The target is a DUF427 domain-containing protein.

Target sequence: MGNKNSRPSAKSGGASMKSASWNGATLASSDKTEVVEGNQYFPPESLKREYLEASTTTSTCPWKGQAHYYNLKVDGKVNKDAAFYYPQPKDAAKQIKDHVAFWKGVTVK

Starting antibody Fv, with heavy (H:) and light (L:) chains each numbered sequentially: VH: QVQLQESGAGLVKPSETLSLTCGVAGGSISGYSWSWIRQPPGKGLEWIGEIFPDGSTNYNPSLKSRVTISVDTSKSQFSLKLSSVTAADTAVYYCARIRYKHMWPGGFDYWGQGTLVTVSS VL: DIQMTQSPSILSASVGDRVTITCRASQSLTNVVAWYQQKPGKAPTLVIYDSSTLQSGVPSRFSGTESGTEFTLTISSLQPDDFATYYCQQSGSYPFTFGQGTKLEIK

Structure prediction before any mutation:
Amino acid sequence: MGNKNSRPSAKSGGASMKSASWNGATLASSDKTEVVEGNQYFPPESLKREYLEASTTTSTCPWKGQAHYYNLKVDGKVNKDAAFYYPQPKDAAKQIKDHVAFWKGVTVK
Amino acid sequence: QVQLQESGAGLVKPSETLSLTCGVAGGSISGYSWSWIRQPPGKGLEWIGEIFPDGSTNYNPSLKSRVTISVDTSKSQFSLKLSSVTAADTAVYYCARIRYKHMWPGGFDYWGQGTLVTVSS
Amino acid sequence: DIQMTQSPSILSASVGDRVTITCRASQSLTNVVAWYQQKPGKAPTLVIYDSSTLQSGVPSRFSGTESGTEFTLTISSLQPDDFATYYCQQSGSYPFTFGQGTKLEIK
């Protein structure tokens, strides 16, 4: 039997506002992100969905579960698979369900 | 700032178990994946294995029958046990935090300073 | 296991030179290569991750590229602090594997 996750997630809550930007656009802004493995996971309601395009790409994390991806589209430029989220996370990652994290050149401040 | 520090015996007899602990300070141990990596003197780096936030592990197949990695969140520590050591296991042992983003992690962003473990014959 | 083969094993260069270290993987990899700098007696430090992304605090003279099985680390204008051993590392398949290292030394 594997160990259960008994720790609260590292949360950048309270007065700390986080934002994600790429190619001059703000993709998300929230003071309620979840921090897992050093990644800021933005709640789904904080996303600027006009910049997101569904991707058919998936991947599997051994402990978080299956990740799904969005492409970013800003001013005609595309950043393929630059956003990811876990719609059905494994138990130890349930706090990031549907939260979106960014990579591939997205700036998170 | 996250800081990692290896500790444990620097000398281990052949056939015995190498045992190391990595203390994690300045950050949370929970919610991250942690690895052990070793480097024989004057040689390259070899990944030993990792432990995930849910307590599951993944080990280098070349070592997996001899390796146990565990975490003690209450002490902010994770550990390595390597059984049945030989002179080939003499190396500097590093603990490291993995930078996990998506499909696969990008790299190890924090390392301990390393501790030499000598297996005397 | 994915083998990572670095070239050259030793690279002699002068301050101000542009240098390139190459790592070839035994299989195609995308966005899963990291580069480390290691000085004698010290732990490795992360320079590049995700094949081309510069780690925070690393000077902009460092850059990385990828193409199929070939990955490069380039230092555009070599500084005294850059003389070290460099390792590539893949995290696209278990076990994670490192290149054998490239020692960058003063000419």
């Amino acid at each position: 039997m594997g160990n259960k996750n008994s720790r609260p997630s590292a949360k950048s809550g309270g007065a700390s506002m986080k934002s994600a930007s790429w190619n001059g656009a703000t993709l998300a802004s929230s003071d309620k992100t979840e921090v897992v493995e050093g990644n800021q996971y933005f709640p789904p309601e904080s996303l600027k969905r006009e910049y997101l395009e569904a991707s058919t790409t998936t991947s599997t994390c051994p402990w978080k579960g299956q990740a799904h991806y969005y492409n970013l589209k800003v001013d005609g430029k595309v950043n393929k698979d630059a956003a990811f989220y876990y719609p059905q996370p494994k138990d130890a990652a349930k706090q990031i369900k549907d939260h979106v994290a960014f990579w591939k050149g997205v700036t998170v401040k | 700032q996250v800081q990692l520090q290896e500790s444990g015996a620097g000398l281990v007899k052949p056939s015995e178990t190498l045992s190391l602990t990595c203390g994690v300070a300045g950050g949370s141990i929970s919610g991250y994946s942690w690895s052990w990596i070793r480097q024989p003197p004057g040689k390259g780096l070899e990944w030993i294995g990792e432990i995930f936030p849910d307590g599951s592990t993944n080990y280098n197949p070349s070592l997996k029958s001899r390796v146990t990695i565990s975490v003690d969140t209450s002490k902010s520590q994770f550990s390595l046990k390597l059984s049945s050591v030989t002179a080939a296991d003499t190396a500097v042992y590093y603990c490291a935090r993995i930078r996990y983003k998506h499909m696969w992690p990008g790299g190890f962003d924090y390392w301990g300073q390393g501790t030499l473990v000598t297996v005397s014959s | 296991d994915i083998q990572m083969t670095q070239s050259p094993s030793i690279l002699s260069a002068s301050v101000g030179d542009r240098v390139t270290i190459t790592c070839r993987a035994s299989q195609s990899l995308t966005n899963v290569v990291a580069w480390y700098q290691q000085k004698p007696g010290k732990a490795p430090t992360l320079v590049i991750y995700d094949s081309s992304t510069l780690q925070s605090g690393v000077p902009s003279r460092f850059s990385g590229t990828e193409s199929g099985t070939e990955f490069t680390l380039t230092i555009s204008s070599l500084q005294p602090d850059d003389f070290a051993t460099y390792y590539c590392q893949q995290s696209g398949s278990y076990p994670f594997t490192f290149g054998q290292g490239t020692k960058l030394e003063i000419k």

Every structure and binding effect described here comes from computation, with nothing measured in the laboratory.

What does L:Y94A do by removing an aromatic ring from CDR-L3?

Prediction: The mutant ranks about level with the starting design, which remains the current lead. L:Tyr94 only grazes the target's Pro62, and alanine makes no lasting contact. The antibody shifts, bringing H:Trp104 against target Trp103 while H:Tyr100 loses its backbone hydrogen bond to target Asn39, changes that may offset each other.

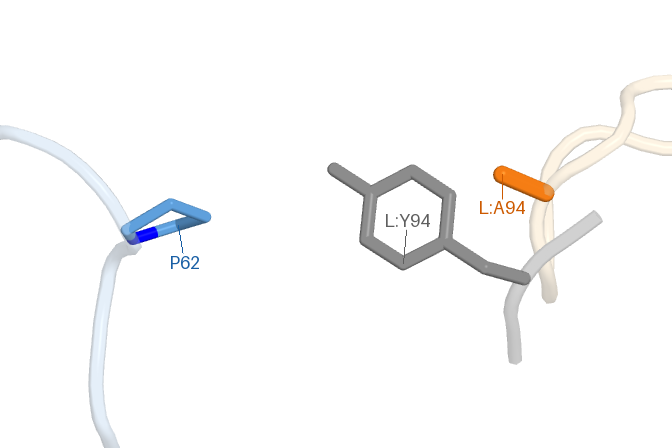
L:Y94A beside target Pro62, with the old side chain in gray, the new one in orange and the target in blue. These views use one predicted model apiece and draw its polar contacts as dashes; the text follows the consensus of the predictions, so the two can differ.

How does H:P53V, in CDR-H2, compare?

Prediction: It is a poorer predicted binder. H:Pro53 rests against the target's Trp63, whereas the valine mutant cannot be placed reliably on the target. Proline restricts the backbone, so it may hold this loop in a shape that suits Trp63.

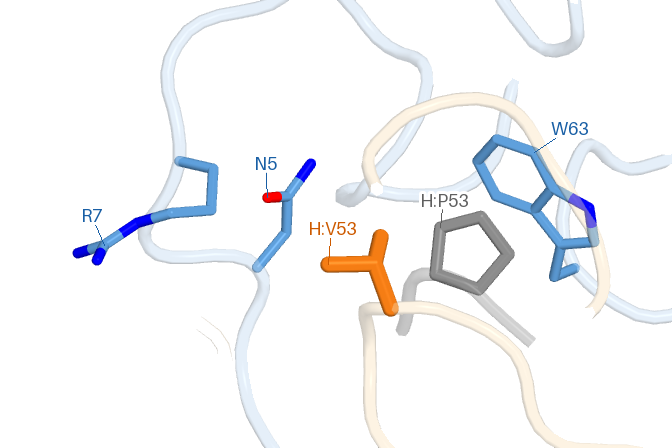
H:P53V overlaid on the earlier design's pose, with target Asn5, Arg7 and Trp63.

What happens when H:M103D puts an acid into CDR-H3?

Prediction: Predicted affinity increases, and this mutant becomes the current lead. Methionine simply lies against the target's Ser59. Aspartate hydrogen-bonds to target Ser59 and Tyr86 and to the backbone of Thr60 and Cys61, while H:Lys101 gains a backbone hydrogen bond to target Asn39. Hydroxyls and backbone amides are natural partners for a carboxylate, which probably explains the gain.

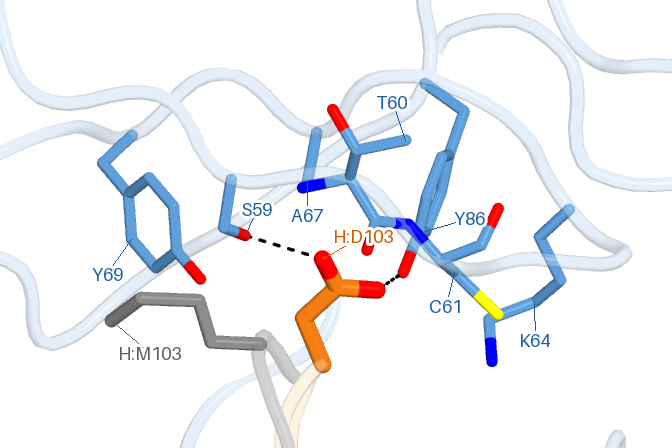
H:M103D among target Ser59, Thr60, Cys61 and Tyr86.

What about an aromatic side chain in place of the CDR-H2 proline, H:P53H?

Prediction: The result is a large predicted loss. Where proline meets the target's Trp63, histidine leaves the complex without a trustworthy arrangement. Like valine, it lacks proline's backbone constraint, and its greater bulk may add to the cost.

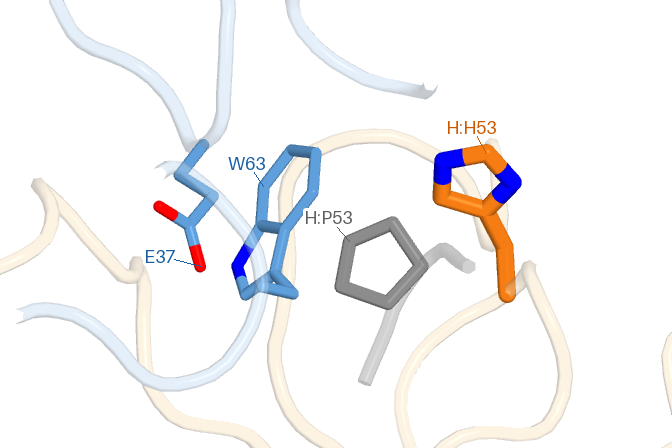
H:P53H overlaid on the earlier design's pose, with target Glu37 and Trp63.

Where does H:D103I rank, with a branched hydrocarbon replacing the acid?

Prediction: It ranks lower than the current lead. No dependable model of the complex emerges, but an isoleucine side chain cannot make aspartate's hydrogen bonds to target Ser59, Thr60, Cys61 and Tyr86, and that is the likely cause.

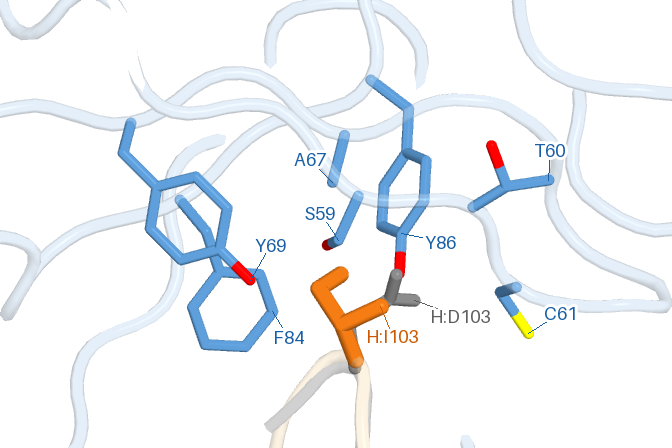
H:D103I with target Ser59, Thr60, Cys61 and Tyr86.

What is the joint effect of H:Y32R + H:D54E?

Prediction: Predicted affinity hardly moves, and neither mutation is kept. The longer H:Glu54 retains the contact with target Trp63 and also reaches Ala92, but H:Arg32 only brushes target Glu37, where tyrosine sits firmly. Hydrogen bonds from H:Lys101 to target Asn39 and from H:Asp103 to target Thr60 also disappear. The gains and losses may cancel.

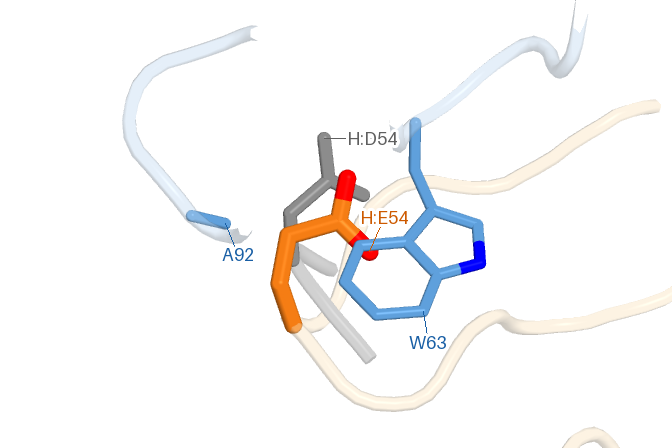
H:D54E beside target Trp63 and Ala92.

How does H:H102Y fare, with a larger ring in CDR-H3?

Prediction: Predicted affinity decreases. H:His102 nestles against the target's Phe84 and Trp103, and with tyrosine the binding geometry becomes uncertain. The larger ring may fit this aromatic patch poorly, though there are no reliable new contacts to confirm that.

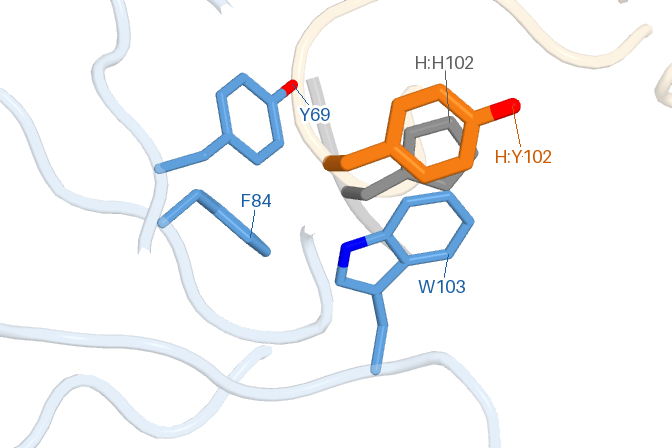
H:H102Y with target Tyr69, Phe84 and Trp103.

What follows from changing both chains through H:S33R + L:N31S?

Prediction: This pair makes a poorer predicted binder. In the current lead, H:Ser33 hydrogen-bonds to target Glu37 and L:Asn31 leans on target Trp103; the mutant finds no convincing placement. Arginine might be too bulky here despite the nearby acid, but either mutation could be responsible.

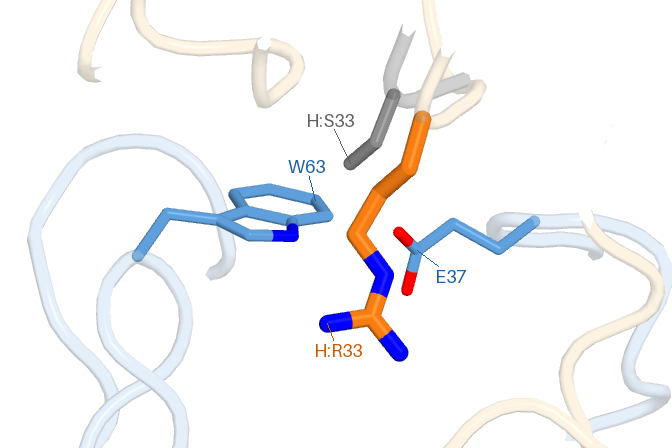
H:S33R near target Glu37 and Trp63.

What does H:G31M + H:Y100R bring to CDR-H1 and CDR-H3?

Prediction: It brings a predicted gain, and both mutations enter the current lead. H:Met31 keeps glycine's backbone-to-backbone hydrogen bond with target Glu37 and adds a nonpolar contact with Val36. H:Arg100 preserves tyrosine's packing against target Glu37 and its backbone hydrogen bond to Asn39, and adds a salt bridge to Glu37. Both additions make chemical sense, but their contributions cannot be separated.

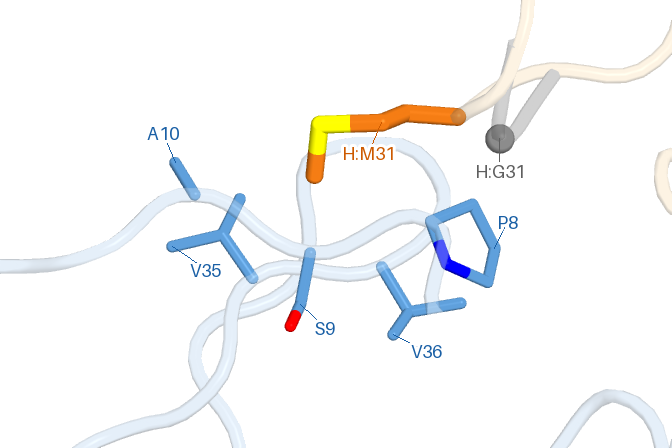
H:G31M with target Pro8, Ser9, Ala10, Val35 and Val36.

How does one positive side chain compare with another in H:R100K?

Prediction: The two rank about equally, and arginine stays. Lysine still lies against target Glu37, without the salt bridge or the backbone hydrogen bond to Asn39. Those particular bonds therefore seem dispensable, perhaps because a positive charge near the acid is enough.

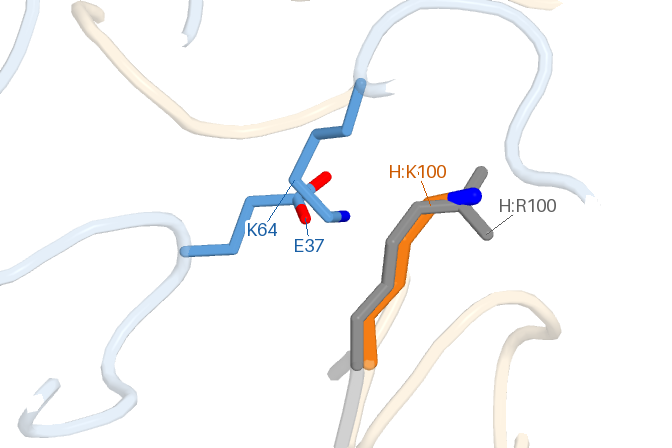
H:R100K with target Glu37 and Lys64.

What happens next door, when H:K101S shortens a side chain and removes its charge?

Prediction: The mutant is a better predicted binder and takes over as the current lead. Lysine only skims target Asn39, Phe84, Phe102 and Trp103, and serine's contacts are similarly faint. Elsewhere, H:Tyr32 gains a hydrogen bond to the backbone of target Gly38. A small neutral residue may be easier to accommodate beside these aromatic rings than a long one with an unpaired charge.

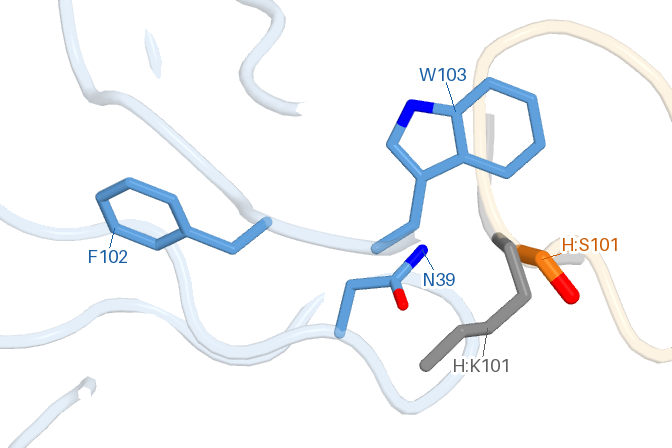
H:K101S near target Asn39, Phe102 and Trp103.

Leucine resembles aspartate in shape, so where does H:D103L land?

Prediction: It ranks lower. Leucine still touches target Ser59, Thr60 and Cys61, but loses aspartate's hydrogen bonds and its contacts with Ala67 and Tyr86. The bond from H:Tyr32 to target Gly38 goes too. As with methionine and isoleucine, filling the space seems a poor substitute for satisfying its polar groups.

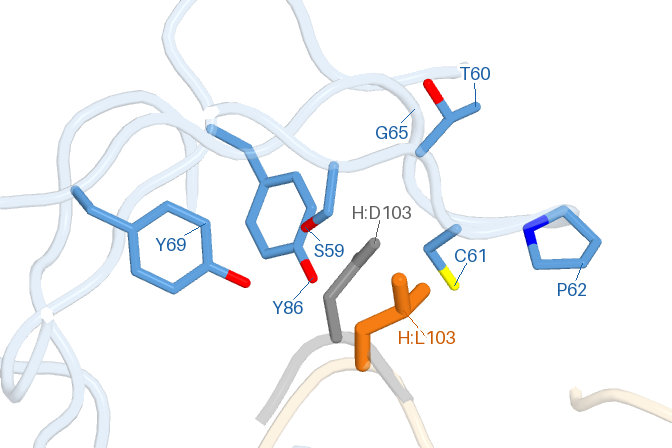
H:D103L among target Ser59, Thr60, Cys61 and Tyr86.

What comes of trimming the light chain with L:N31S + L:D50G?

Prediction: A predicted loss follows. Both original residues lie against the target's Trp103. L:Ser31 maintains that contact, while L:Gly50 has none. H:Ser101 now meets the same tryptophan, but H:Tyr32 loses its bond to target Gly38. Lost packing or added flexibility at L:Gly50 is a plausible cause, although L:N31S may contribute.

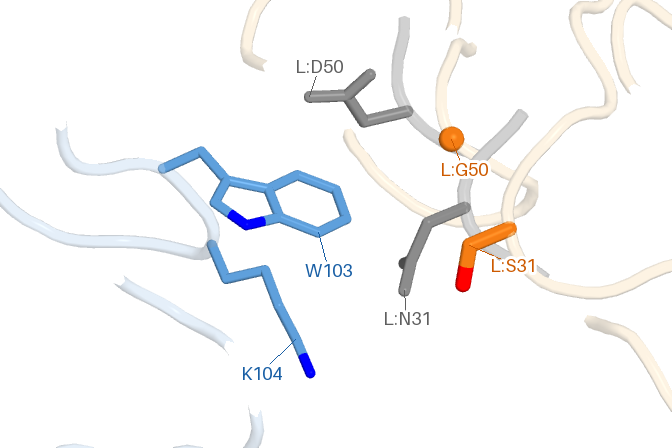
L:N31S + L:D50G beside target Trp103 and Lys104.

How does the design respond to H:D54N + H:S101L?

Prediction: Its predicted affinity decreases. H:Asn54 has only a glancing contact with target Trp63, which aspartate meets squarely. Yet H:Leu101 makes a backbone hydrogen bond to target Asn39 that serine lacks, and H:Arg100 is no longer close to the like charge of target Lys64. These mixed changes do not clearly explain the result or single out either mutation.

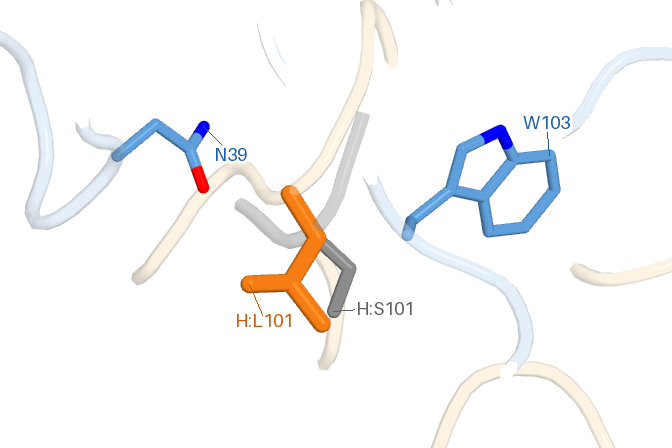
H:S101L with target Asn39 and Trp103.

What does H:R100L do by exchanging a charged side chain for a nonpolar one?

Prediction: It gives a poorer predicted binder. Leucine stays against target Glu37 but forfeits the salt bridge and the backbone bond to Asn39. H:His102 picks up a backbone bond to target Asn39 and H:Trp104 meets target Pro62, while H:Asp103 loses some of its contacts along target Ser59 to Cys61. Since lysine is tolerated without arginine's specific bonds, the missing charge or the disturbance around H:Asp103 is the likelier explanation.

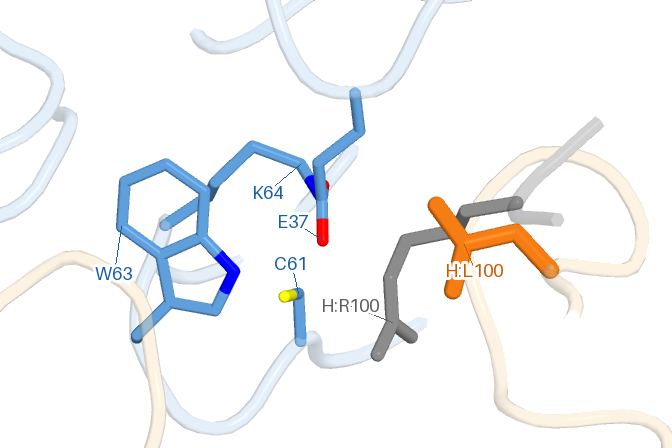
H:R100L with target Glu37, Cys61, Trp63 and Lys64.

And what of H:F52H, a smaller, more polar ring in CDR-H2?

Prediction: This mutant ranks higher and becomes the current lead. Histidine sits against target Pro62 and Trp63, as phenylalanine does. The differences lie elsewhere: H:Trp104 gains contact with target Pro62 and a hydrogen bond to the Thr60 backbone, while H:Ser33 loses its bond to target Glu37. The benefit may be indirect, with the smaller ring letting CDR-H3 settle against this target loop.

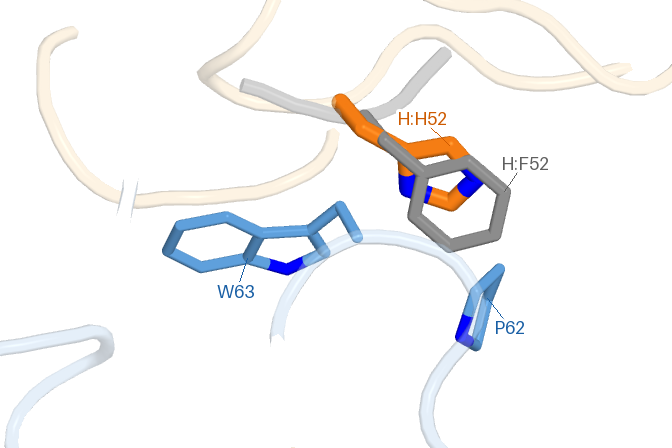
H:F52H beside target Pro62 and Trp63.

What is the effect of combining a proline and a phenylalanine in H:N58P + H:D103F?

Prediction: Predicted affinity decreases sharply. H:Phe103 retains only a contact with target Ser59 out of aspartate's whole network, and H:Pro58 loses asparagine's faint touch on target Pro62. H:His52 also leaves Pro62 and H:Trp104 loses its bond to target Thr60, although H:Asp54 gains contact with target Trp63. Losing H:Asp103 is a likely cause, given the other replacements there, but the proline may also distort CDR-H2.

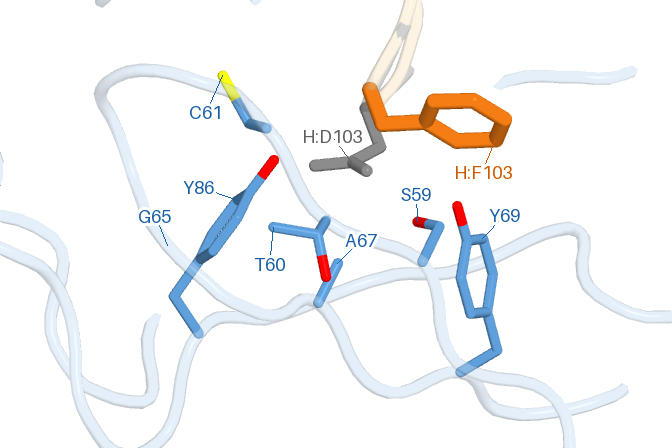
H:D103F among target Ser59, Thr60, Cys61 and Tyr86.

What does an added methyl group in CDR-L3, L:S91T, do?

Prediction: The ranking is essentially unchanged, and the current lead stands. Neither serine nor threonine is in sustained contact with the target, which fits a neutral result.

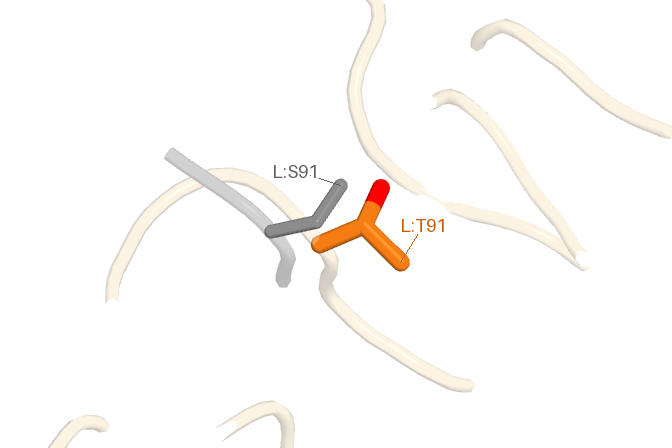
L:S91T, with no target residue close enough to be drawn.

Which design ranks highest overall?

Prediction: The design carrying H:G31M + H:F52H + H:Y100R + H:K101S + H:M103D is a far better predicted binder than the starting antibody, and its interface is modelled with confidence.

Final sequence: VH: QVQLQESGAGLVKPSETLSLTCGVAGGSISMYSWSWIRQPPGKGLEWIGEIHPDGSTNYNPSLKSRVTISVDTSKSQFSLKLSSVTAADTAVYYCARIRRSHDWPGGFDYWGQGTLVTVSS VL: DIQMTQSPSILSASVGDRVTITCRASQSLTNVVAWYQQKPGKAPTLVIYDSSTLQSGVPSRFSGTESGTEFTLTISSLQPDDFATYYCQQSGSYPFTFGQGTKLEIK

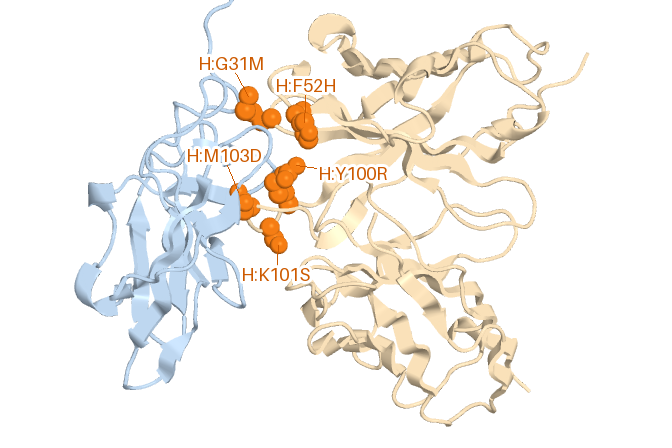
The whole final complex, with the target in pale blue, the binder in pale orange and the side chains that differ from the start as orange spheres.

What, then, does this target want from a binder?

The predictions favor an interface built around CDR-H3. The clearest preference is for H:Asp103, whose short acidic side chain bonds to target Ser59 and Tyr86 and to the backbone of Thr60 and Cys61. They also favor a positive residue near target Glu37, either H:Arg100 or lysine, followed by the small, neutral H:Ser101 and by H:His102 against target Phe84 and Trp103.

Around that core, the favored design presents rings to the target's Pro62 and Trp63 through H:His52, H:Pro53 and H:Trp104. H:Met31 and H:Tyr32 cover target Val36 to Gly38 with packing and hydrogen bonds to the backbone, though methionine's own contribution is untested. L:Asn31 and L:Asp50 flank target Trp103 and are best retained together, while L:Tyr94 and L:Ser91 tolerate the replacements tried.

The predictions argue against hydrophobic replacements for H:Asp103, leucine for H:Arg100, tyrosine for H:His102, and valine or histidine for H:Pro53. On this surface, they tend to reward matching the target's polar groups over adding bulk.